# Fitting a nanobody to a Drosophila ficolin-2-like protein

How can a binder grip a surface where acidic side chains lie among hydrophobic ones? Carboxylates need polar partners when they lose contact with water, while their nonpolar neighbours need close packing. A site on the Drosophila ficolin-2-like protein poses this problem to a nanobody.

Target sequence: MQQSIEEKNQQISKLQNDVKNCEVKLEALKEKPIIGCTSFGDDPGVHQISFSNYSFDAICDSETAGPGWTVIQQRINGKEDFNRNWTTYREGFGSFDGDFFLGLEKIHRLTRFKPHELYIYLEKFDGKIEYARYQQFAIAGESDEYKLSISGCSGNATDMLSKNNNNKKFSTYDRDNDGWNDGNCALKHLGGWWYSDRSSKLESHRDLEKWIKIPESISSIDKQ

Starting nanobody: QVQLVESVGGLVQPGDSLRLSCAASGPNFRFYSMAWFRQVPGKEREFVSHITGSGKTEYADSVEGRFTISRDSAKRTVYLQMNTLAPEDTAAYYCAATIRYSSKPLEPESYSSWGQGTLVTVSS

Predicted complex (target, then binder):
């Protein structure tokens, strides 16, 4: 039997929809890392994290919270200056052998595919260990000022982030995105952060100082 | 860079055992792969053994079955247990470390930090 024009038109419409759906899936895959820290199992150290069209180096931590964690910030010797400008926070700074910040753009790309976990490990000078683990962690892109999304805290450290810094934009001394109309929290507190708008000298300074000034702190993201 | 300090080596007889240790500075030990190399004067450094941060090991053919590499994360120390020593094992032994993953862990160029070396002499 000869197919009708209507049957052929229905086949064309189905194929066009199939192509569109495939294109959507392809674009989503471009945002997923091809090789991340979970690809290296429990093999720690600096590895290359790869996407379809770019890559960067990161420390993979397999011991602090198990395998598959990407270290986004490390404070182990206190020698790195964290009072950096916007561009430096965007791109990252420091050394993997010492203190470092991975970079806001890298963290954004790691977390844009899906929300990640955040593990914060603190070792005080007297050797006491505290930690906080967040079930949901992501930051938005630069056009949204790397806005923080964070929730689901557990652990024995005080939850300083989900109440105070969730949904806040990132600020540096040269780019004020906080809600403090008469000043700049990053300039006052000498560092980049997701500062609050109305209690910045209490919320951001007091709560964050416990996390930043402990001689060994590790921020790790991602268990895929 | 991590600082590495090897234990004192020694003078031993053929067939004896000796254990070397290498202490690493700093809390980043868990990220480092560690290795032992050895060098006879006038020759290039020779790979002896390698251990990853996760504890995976590799040995040169000339020492496999006789030497054992291990690590102790609490003491931030890597060890080389050398059994059934022979005169051809006489060399300066160097501890090496790298935080960067390498597909060529047998190559000295893969390591960013080195100890001062320690002499092991097996009498002939």
């Amino acid at each position: 039997m000869q197919q009708s024009i209507e049957e052929k038109n229905q086949q064309i419409s189905k194929l066009q929809n199939d192509v569109k759906n495939c294109e959507v899936k392809l674009e989503a895959l471009k945002e997923k890392p091809i090789i991340g820290c979970t690809s290296f199992g429990d093999d720690p150290g600096v590895h290359q994290i790869s996407f379809s069209n770019y890559s960067f180096d990161a420390i993979c931590d397999s011991e602090t919270a198990g395998p598959g964690w990407t270290v986004i910030q490390q404070r182990i010797n206190g020698k790195e200056d964290f009072n950096r400008n916007w561009t430096t926070y965007r791109e990252g700074f420091g050394s993997f052998d010492g203190d470092f910040f991975l970079g806001l753009e890298k963290i954004h790309r790691l977390t844009r595919f899906k929300p990640h976990e955040l593990y914060i490990y603190l070792e005080k000078f007297d050797g006491k260990i505290e930690y906080a683990r967040y079930q949901q962690f992501a930051i938005a892109g630069e056009s949204d000022e790397y806005k923080l999304s964070i929730s689901g805290c557990s652990g024995n450290a005080t939850d300083m982030l989900s109440k105070n810094n969730n949904n806040k934009k990132f600020s540096t001394y040269d780019r004020d995105n906080d809600g403090w109309n008469d000043g700049n929290c990053a300039l006052k507190h000498l560092g980049g952060w997701w500062y609050s708008d109305r209690s910045s000298k209490l919320e951001s300074h007091r709560d964050l100082e416990k996390w930043i000034k402990i001689p060994e702190s590790i921020s790790s993201i991602d268990k895929q | 860079q991590v600082q590495l300090v090897e234990s004192v080596g020694g003078l031993v007889q053929p067939g004896d055992s000796l254990r070397l240790s290498c202490a690493a500075s700093g809390p980043n030990f868990r990220f480092y792969s560690m290795a032992w190399f050895r060098q006879v004067p006038g020759k290039e450094r020779e790979f002896v053994s390698h251990i990853t941060g996760s504890g995976k090991t590799e040995y040169a053919d000339s020492v496999e079955g006789r030497f054992t590499i291990s690590r102790d994360s609490a003491k931030r120390t890597v060890y080389l247990q050398m059994n059934t020593l022979a005169p051809e094992d006489t060399a300066a032994y160097y501890c090496a470390a790298t935080i960067r993953y390498s597909s060529k862990p047998l190559e000295p160029e893969s390591y960013s930090s080195w100890g001062q070396g320690t002499l092991v002499t097996v009498s002939s």

All structures and outcomes here come from computation, and none from experiment. Numbering is sequential along each chain and follows no antibody scheme. Mutations are always in the binder, and target residues are labelled as such.

## Trial 1: F31Y + I99L

Phe31 in CDR1 rests against target Ile59 and Asp61. Ile99 in CDR3 touches target Val46 and Phe96, and its backbone hydrogen-bonds to that valine's backbone.

Q: Is the predicted effect of F31Y + I99L on affinity positive, negative, or null?

A: Positive, and both are carried forward. Both positions keep their contacts, while Tyr31 adds a hydrogen bond to target Asp61 and Leu99 reaches target Asp97. These gains may outweigh the loss of Arg30's contact with target Glu63 and Tyr32's bond to target Asp97, though neither mutation can be credited alone.

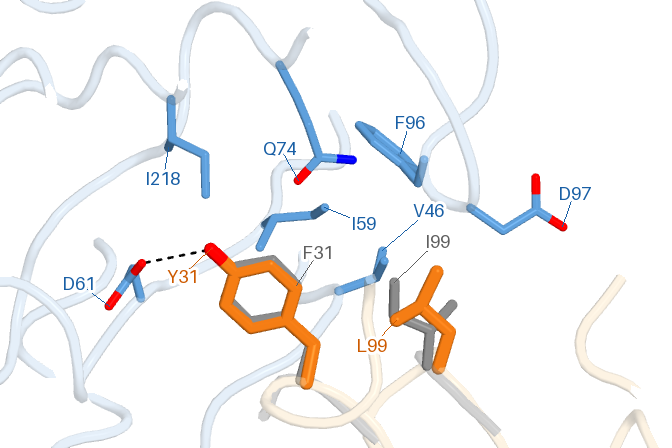
F31Y + I99L near target Val46, Ile59, Asp61 and Phe96, with old side chains gray, new ones orange and target residues blue. These views use one predicted model apiece and draw its polar contacts as dashes; some don't hold up in repeat predictions, and the text doesn't count them.

## Trial 2: G53F + Y101I

Gly53 in CDR2 grazes target Pro44. Tyr101 in CDR3 lies against target Asp43 and His47 and pairs backbones with target Val46.

Q: Could G53F + Y101I give the binder a tighter hold on the target?

A: No, a far looser hold is predicted, with no reliable binding pose. Phenylalanine may crowd the loop, or isoleucine may be a poor substitute for a flat ring.

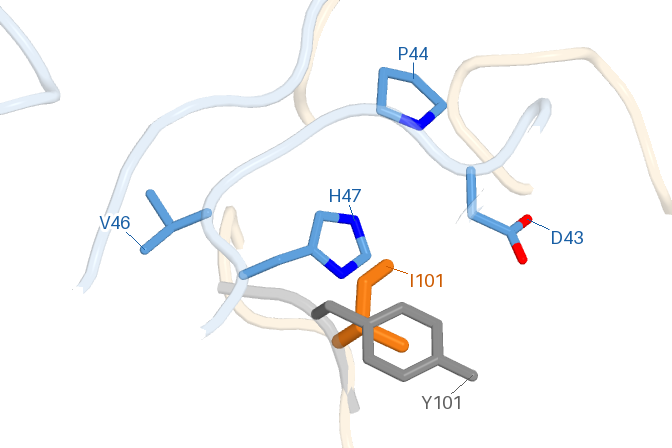
Y101I overlaid on the earlier pose, beside target Asp43, Val46 and His47.

## Trial 3: Y31I

Tyr31 covers target Ile59 and hydrogen-bonds to target Asp61.

Q: What is your best estimate: does Y31I strengthen, weaken or preserve binding?

A: It weakens binding greatly, by this estimate, and the binder's placement becomes uncertain. Hydrophobicity alone seems insufficient here, since isoleucine offers neither the ring nor the hydroxyl.

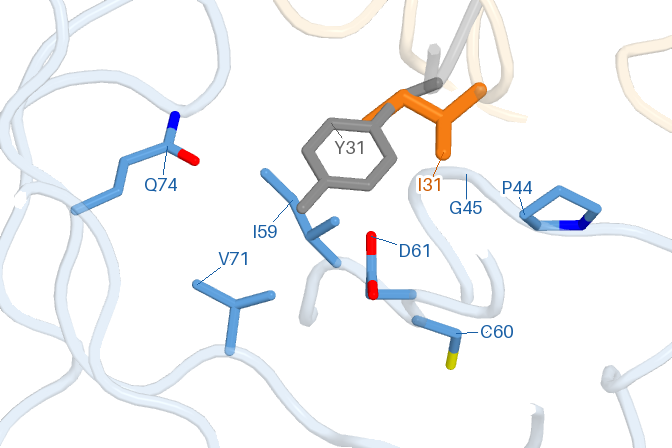
Y31I among target Pro44, Ile59 and Asp61.

## Trial 4: S54Y + K56G

In CDR2, Ser54 bonds to the backbone of target Asp42 and touches target Pro44. Lys56 forms a salt bridge with the same aspartate.

Q: Which is predicted to bind more strongly, S54Y + K56G or the best design so far?

A: The best design so far, by a wide margin. The variant has no dependable pose. Tyrosine may be too bulky here, while glycine removes a positive charge facing an acidic loop.

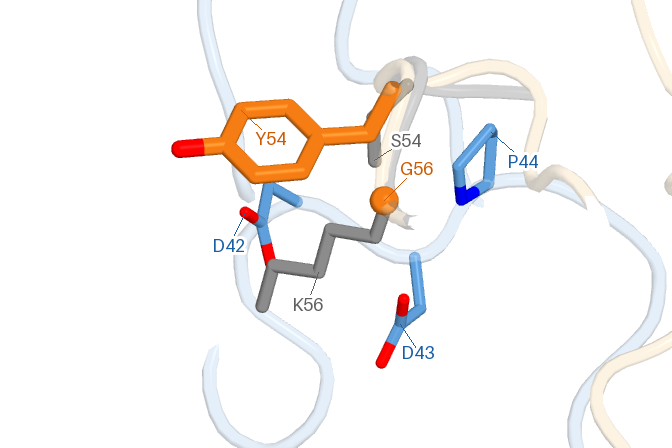
S54Y + K56G overlaid on the earlier pose, beside target Asp42, Asp43 and Pro44.

## Trial 5: N28Q + Y31W + S54G + K56R

Asn28 in CDR1 bonds to the backbone of target Phe96. Tyr31 engages target Ile59 and Asp61, while Ser54 and Lys56 hold target Asp42.

Q: Is the computed effect of these mutations on affinity positive, negative, or null?

A: Negative, despite new contacts. Gln28 adds target Gln74, Ile76 and Asp97, and Trp31 spreads onto target Pro44 and Gly45. Gly54's backbone bonds to target Asp43, and Arg56 forms salt bridges with target Asp42 and Asp43. Losing the hydrogen bonds from Tyr31 to target Asp61 and from Arg30 to target Thr64 may cost more than these additions return.

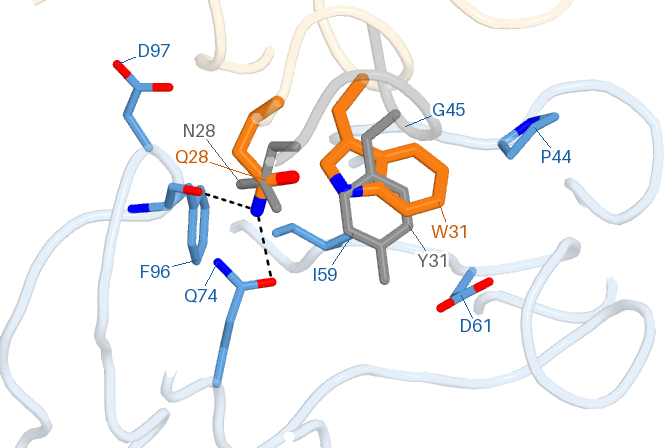
Y31W and N28Q near target Ile59, Asp61, Gln74 and Phe96.

## Trial 6: T98S

Thr98 in CDR3 makes no lasting contact with the target.

Q: Could T98S give the binder a tighter hold?

A: Yes, a tighter hold is predicted, and T98S is carried forward. Ser98 has no lasting contact either, but Tyr32 regains its bond to target Asp97, while Lys56 loses its salt bridge with target Asp42. The effect is probably indirect: removing a methyl group may let the loops settle differently.

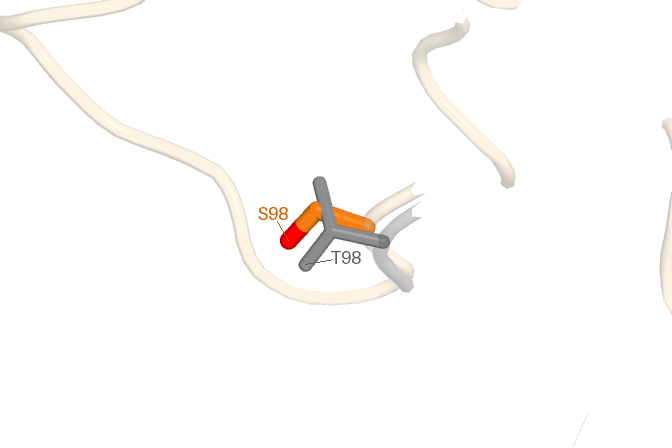
T98S, with no target residue close enough to draw.

## Trial 7: Y32S + L99K

Tyr32 in CDR1 bonds to target Asp97, and Leu99 nestles against target Val46, Phe96 and Asp97.

Q: Would you estimate that Y32S + L99K strengthens, weakens or preserves binding?

A: It sharply weakens predicted binding, and no convincing pose emerges. Serine may not reach the aspartate, and lysine would bring a charge against hydrophobic side chains.

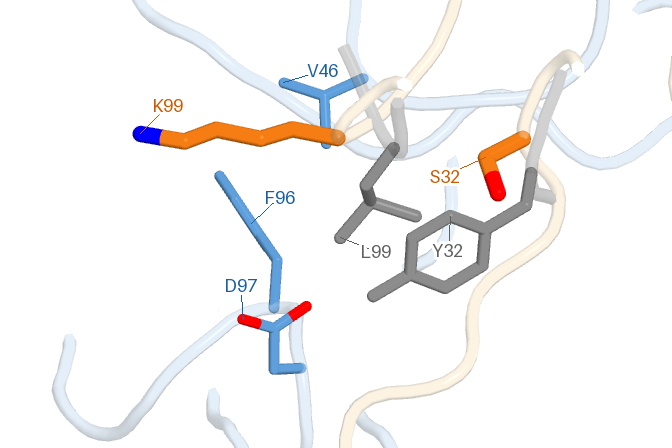
Y32S + L99K overlaid on the earlier pose, beside target Val46, Phe96 and Asp97.

## Trial 8: Y31M + L99Y

Tyr31 sits against target Ile59 and Asp61, and Leu99 against target Val46, Phe96 and Asp97.

Q: Rank Y31M + L99Y against the best design so far: which binds more strongly?

A: The best design so far is predicted to be much stronger, and the variant cannot be placed reliably. Methionine lacks the hydroxyl that suits target Asp61, and tyrosine may overfill the leucine's space.

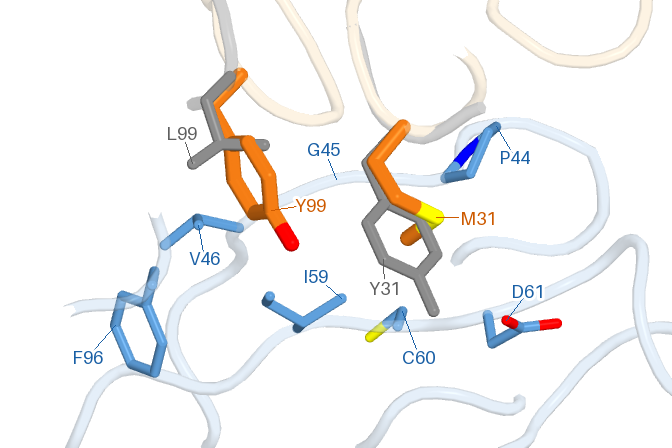
Y31M + L99Y overlaid on the earlier pose, beside target Val46, Ile59, Asp61 and Phe96.

## Trial 9: Y31L + Y101R

Tyr31 bonds to target Asp61. Tyr101 leans on target Asp43 and His47 and bonds through its backbone to target Val46.

Q: Is the modelled effect of Y31L + Y101R on affinity positive, negative, or null?

A: Strongly negative. The binder shifts, leaving Leu31 just brushing target Asp61 and Glu63, and Arg101 against target Pro44. Asn28, Tyr32 and Lys56 also lose polar contacts, suggesting that one or both replaced tyrosines help position the whole interface.

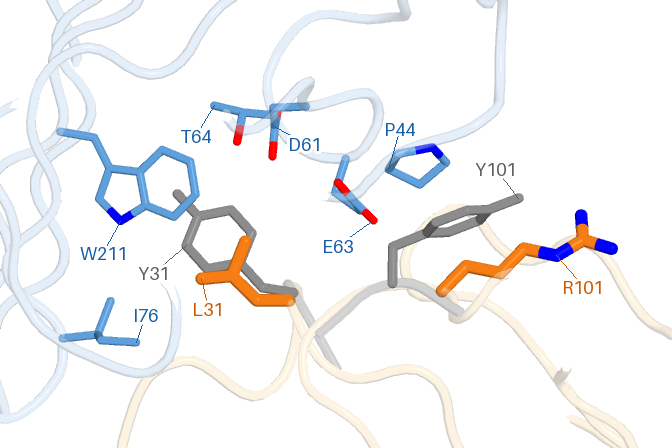
Y31L + Y101R near target Pro44, Asp61 and Glu63, with the old binder overlaid on the new pose.

## Trial 10: T52S

Thr52 in CDR2 only skims target Asp43.

Q: Could T52S tighten the binder's hold?

A: No, the predicted hold stays similar, so Thr52 remains. Ser52 lightly touches target Asp42 and Asp43, and the missing methyl group seems to matter little.

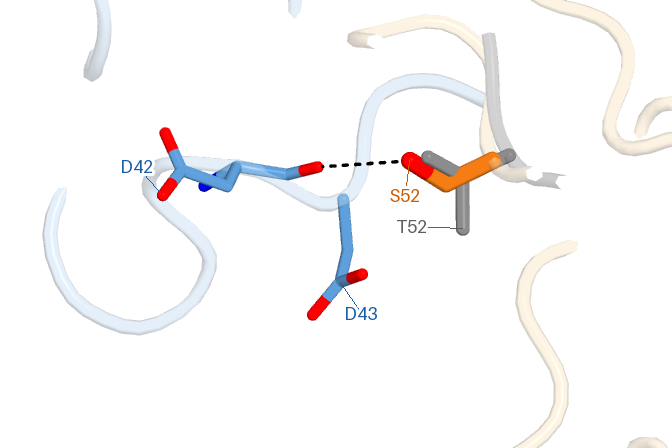
T52S beside target Asp42 and Asp43.

## Trial 11: Y32K + T52V

Tyr32 bonds to target Asp97, while Thr52 lies at the edge of target Asp43.

Q: By your best estimate, does Y32K + T52V strengthen, weaken or preserve binding?

A: It weakens binding severely, by this estimate, leaving the pose unresolved. Lysine may not reproduce tyrosine's geometry despite its complementary charge, and valine removes a hydroxyl beside an acidic loop. Either could be responsible.

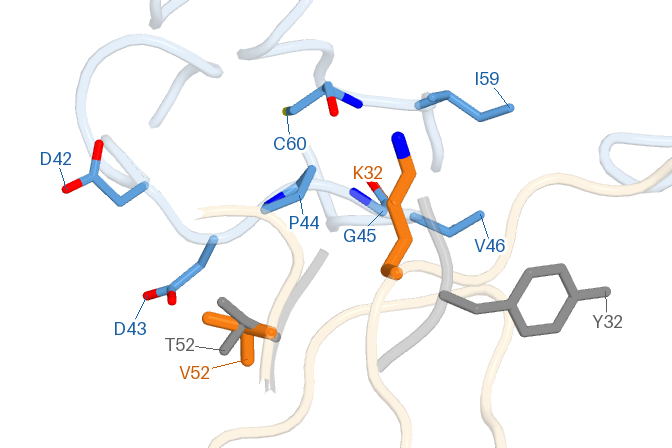
Y32K + T52V overlaid on the earlier pose, with target Asp42, Asp43, Val46 and Ile59.

## Trial 12: R30S

Arg30 in CDR1 forms a salt bridge with target Asp61 and a hydrogen bond with target Thr64.

Q: Which should bind more strongly, R30S or the best design so far?

A: Neither; they look equivalent in the prediction, and R30S is not adopted in this trial. Ser30 bonds to target Glu63 and the backbone of framework Gln1 to target Asp97. These bonds may offset the loss of arginine's contacts and of hydrogen bonds from Asn28 and Tyr32.

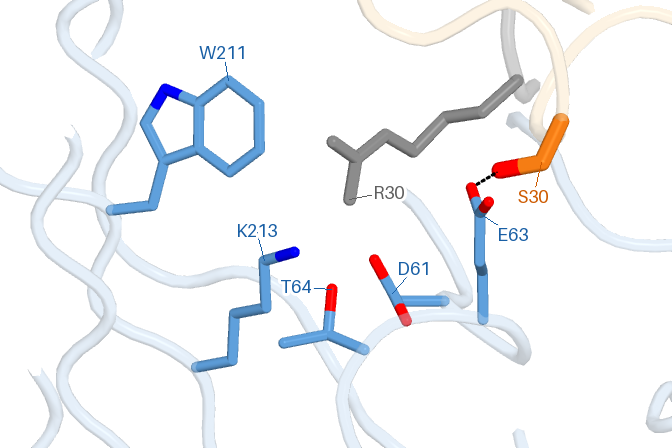
R30S near target Asp61, Glu63 and Thr64.

## Trial 13: R30S + S54G + K104R + L106E

Arg30 holds target Asp61 and Thr64, and Ser54 meets target Asp42 and Pro44. Lys104 and Leu106 in CDR3 have no persistent target contacts.

Q: Is the predicted effect of this combination on affinity positive, negative, or null?

A: Positive, and all four are carried forward. Ser30 bonds to target Glu63, while Thr52 and the Gly54 backbone both bond to the backbone of target Asp42. Asn28, Tyr32 and Lys56 lose polar links to target Phe96, Asp97 and Asp43, respectively. Glycine may let CDR2 fit closer, but no mutation earns sole credit: R30S alone is neutral, and S54G also appears in the poorer variant of trial 5.

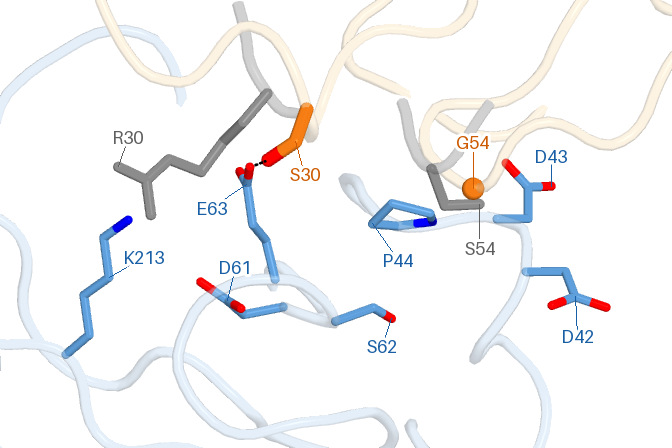
R30S and S54G near target Asp42, Asp43, Asp61 and Glu63.

## Trial 14: P27G + N28L + G53D + Y101L

In CDR1, Pro27 rests on target Ile76, and Asn28 now bonds to target Gln74 and touches target Trp211. Gly53 grazes target Pro44, and Tyr101 meets target Val46 and His47.

Q: Could these mutations give the binder a tighter hold?

A: No, the expected hold is far looser, with no trustworthy pose. Possible causes include a floppier CDR1, a lost hydrogen bond, repulsion between Asp53 and the target's acidic loop, and the missing ring at position 101.

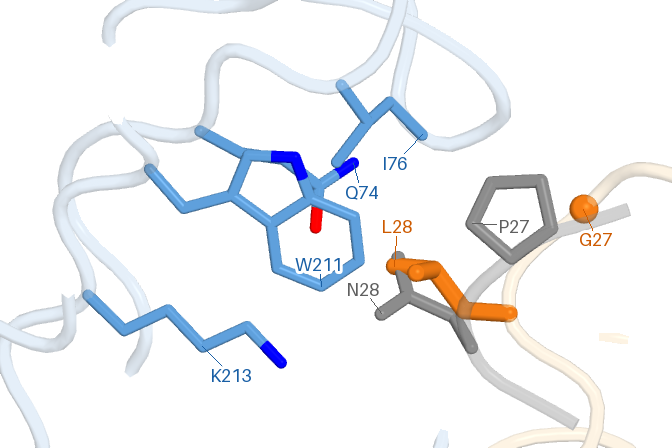
P27G and N28L overlaid on the earlier pose, beside target Gln74, Ile76 and Trp211.

## Trial 15: T52S

Thr52 now bonds to the backbone of target Asp42 and presses against target Asp43.

Q: In this setting, would you estimate that T52S strengthens, weakens or preserves binding?

A: It preserves binding, by this estimate, and Thr52 stays. Ser52 keeps the hydrogen bond, probably through the hydroxyl both residues share. It stops packing against target Asp43, which Lys56 and Tyr101 contact instead.

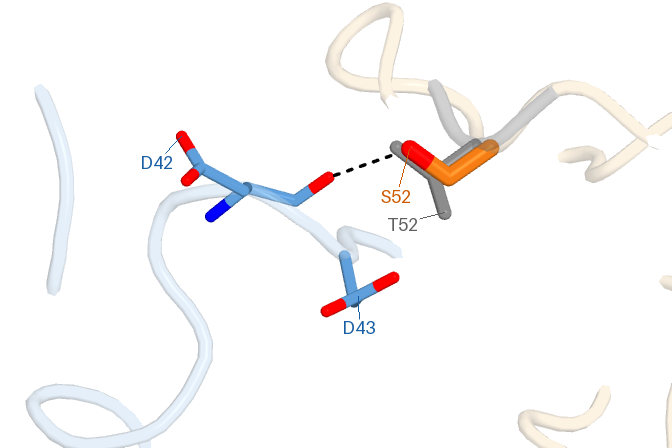
T52S next to target Asp42 and Asp43.

## Trial 16: T52Y

Thr52 again starts with its bond to target Asp42 and its contact with target Asp43.

Q: Rank T52Y against the best design so far: which binds more strongly?

A: The best design so far, by a large predicted margin. Tyr52 still touches target Asp43 but loses the hydrogen bond, likely because the ring carries its hydroxyl too far out.

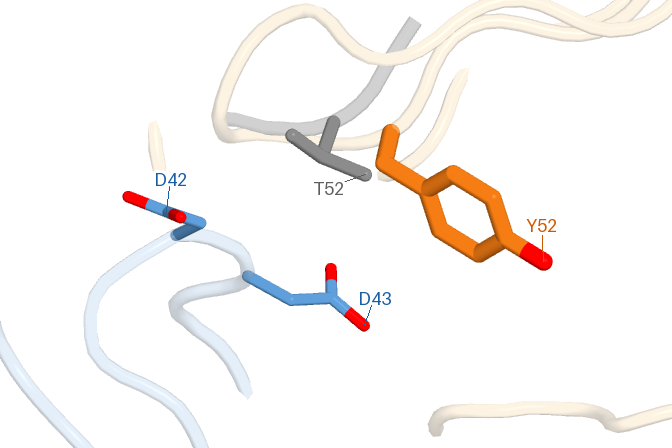
T52Y beside target Asp42 and Asp43.

## Trial 17: L99S

Leu99 pairs backbones with target Val46 and fits against target Val46, Phe96 and Asp97.

Q: Is the computed effect of L99S on affinity positive, negative, or null?

A: Strongly negative, and the binder finds no clear pose. Serine could in principle make the same backbone bond, so the loss probably reflects leucine's missing hydrophobic bulk.

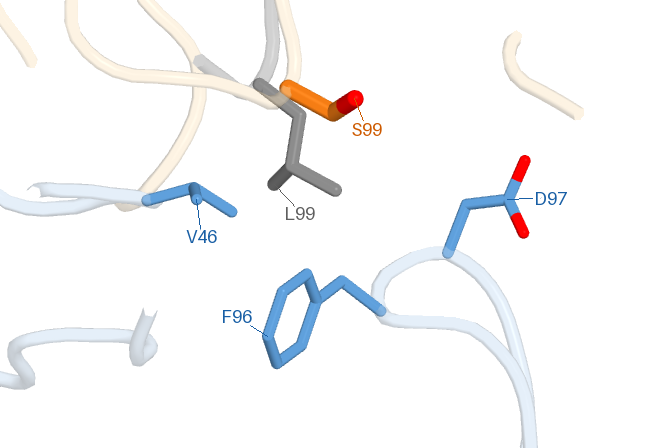
L99S overlaid on the earlier pose, beside target Val46, Phe96 and Asp97.

## The resulting design

The best design overall comes from trial 13 and carries R30S + F31Y + S54G + T98S + I99L + K104R + L106E. It is predicted to bind far better than the start, with a confidently modelled interface.

Final sequence: QVQLVESVGGLVQPGDSLRLSCAASGPNFSYYSMAWFRQVPGKEREFVSHITGGGKTEYADSVEGRFTISRDSAKRTVYLQMNTLAPEDTAAYYCAASLRYSSRPEEPESYSSWGQGTLVTVSS

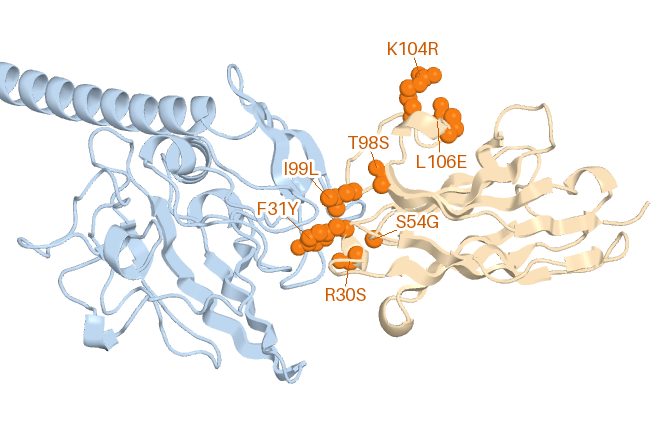
The final complex, with the target pale blue, the binder pale orange and side chains that differ from the start as orange spheres.

## What this target wants from a binder

The predictions favor tyrosine at binder position 31, with a ring for target Ile59 and a hydroxyl for target Asp61. At position 99 they favor an aliphatic side chain such as leucine against target Val46 and Phe96. Tyr101 shares the backbone pairing with target Val46 and covers target His47, though it is never mutated alone. Arg100 forms a salt bridge with target Asp57, whose importance is untested.

Beside the target's Asp42–Pro44 loop, the predictions favor small residues: threonine or serine at binder position 52, and glycine at 53 and 54 in the best combination. Position 30 accepts arginine or serine, and serine at 98 appears to help indirectly.

The predictions argue against isoleucine at 31, tyrosine at 52 and serine at 99, each tested alone. Combined mutations suggest, less firmly, avoiding other replacements for Tyr31, bulky rings at 53 or 54, and the removal of Tyr32 or Tyr101.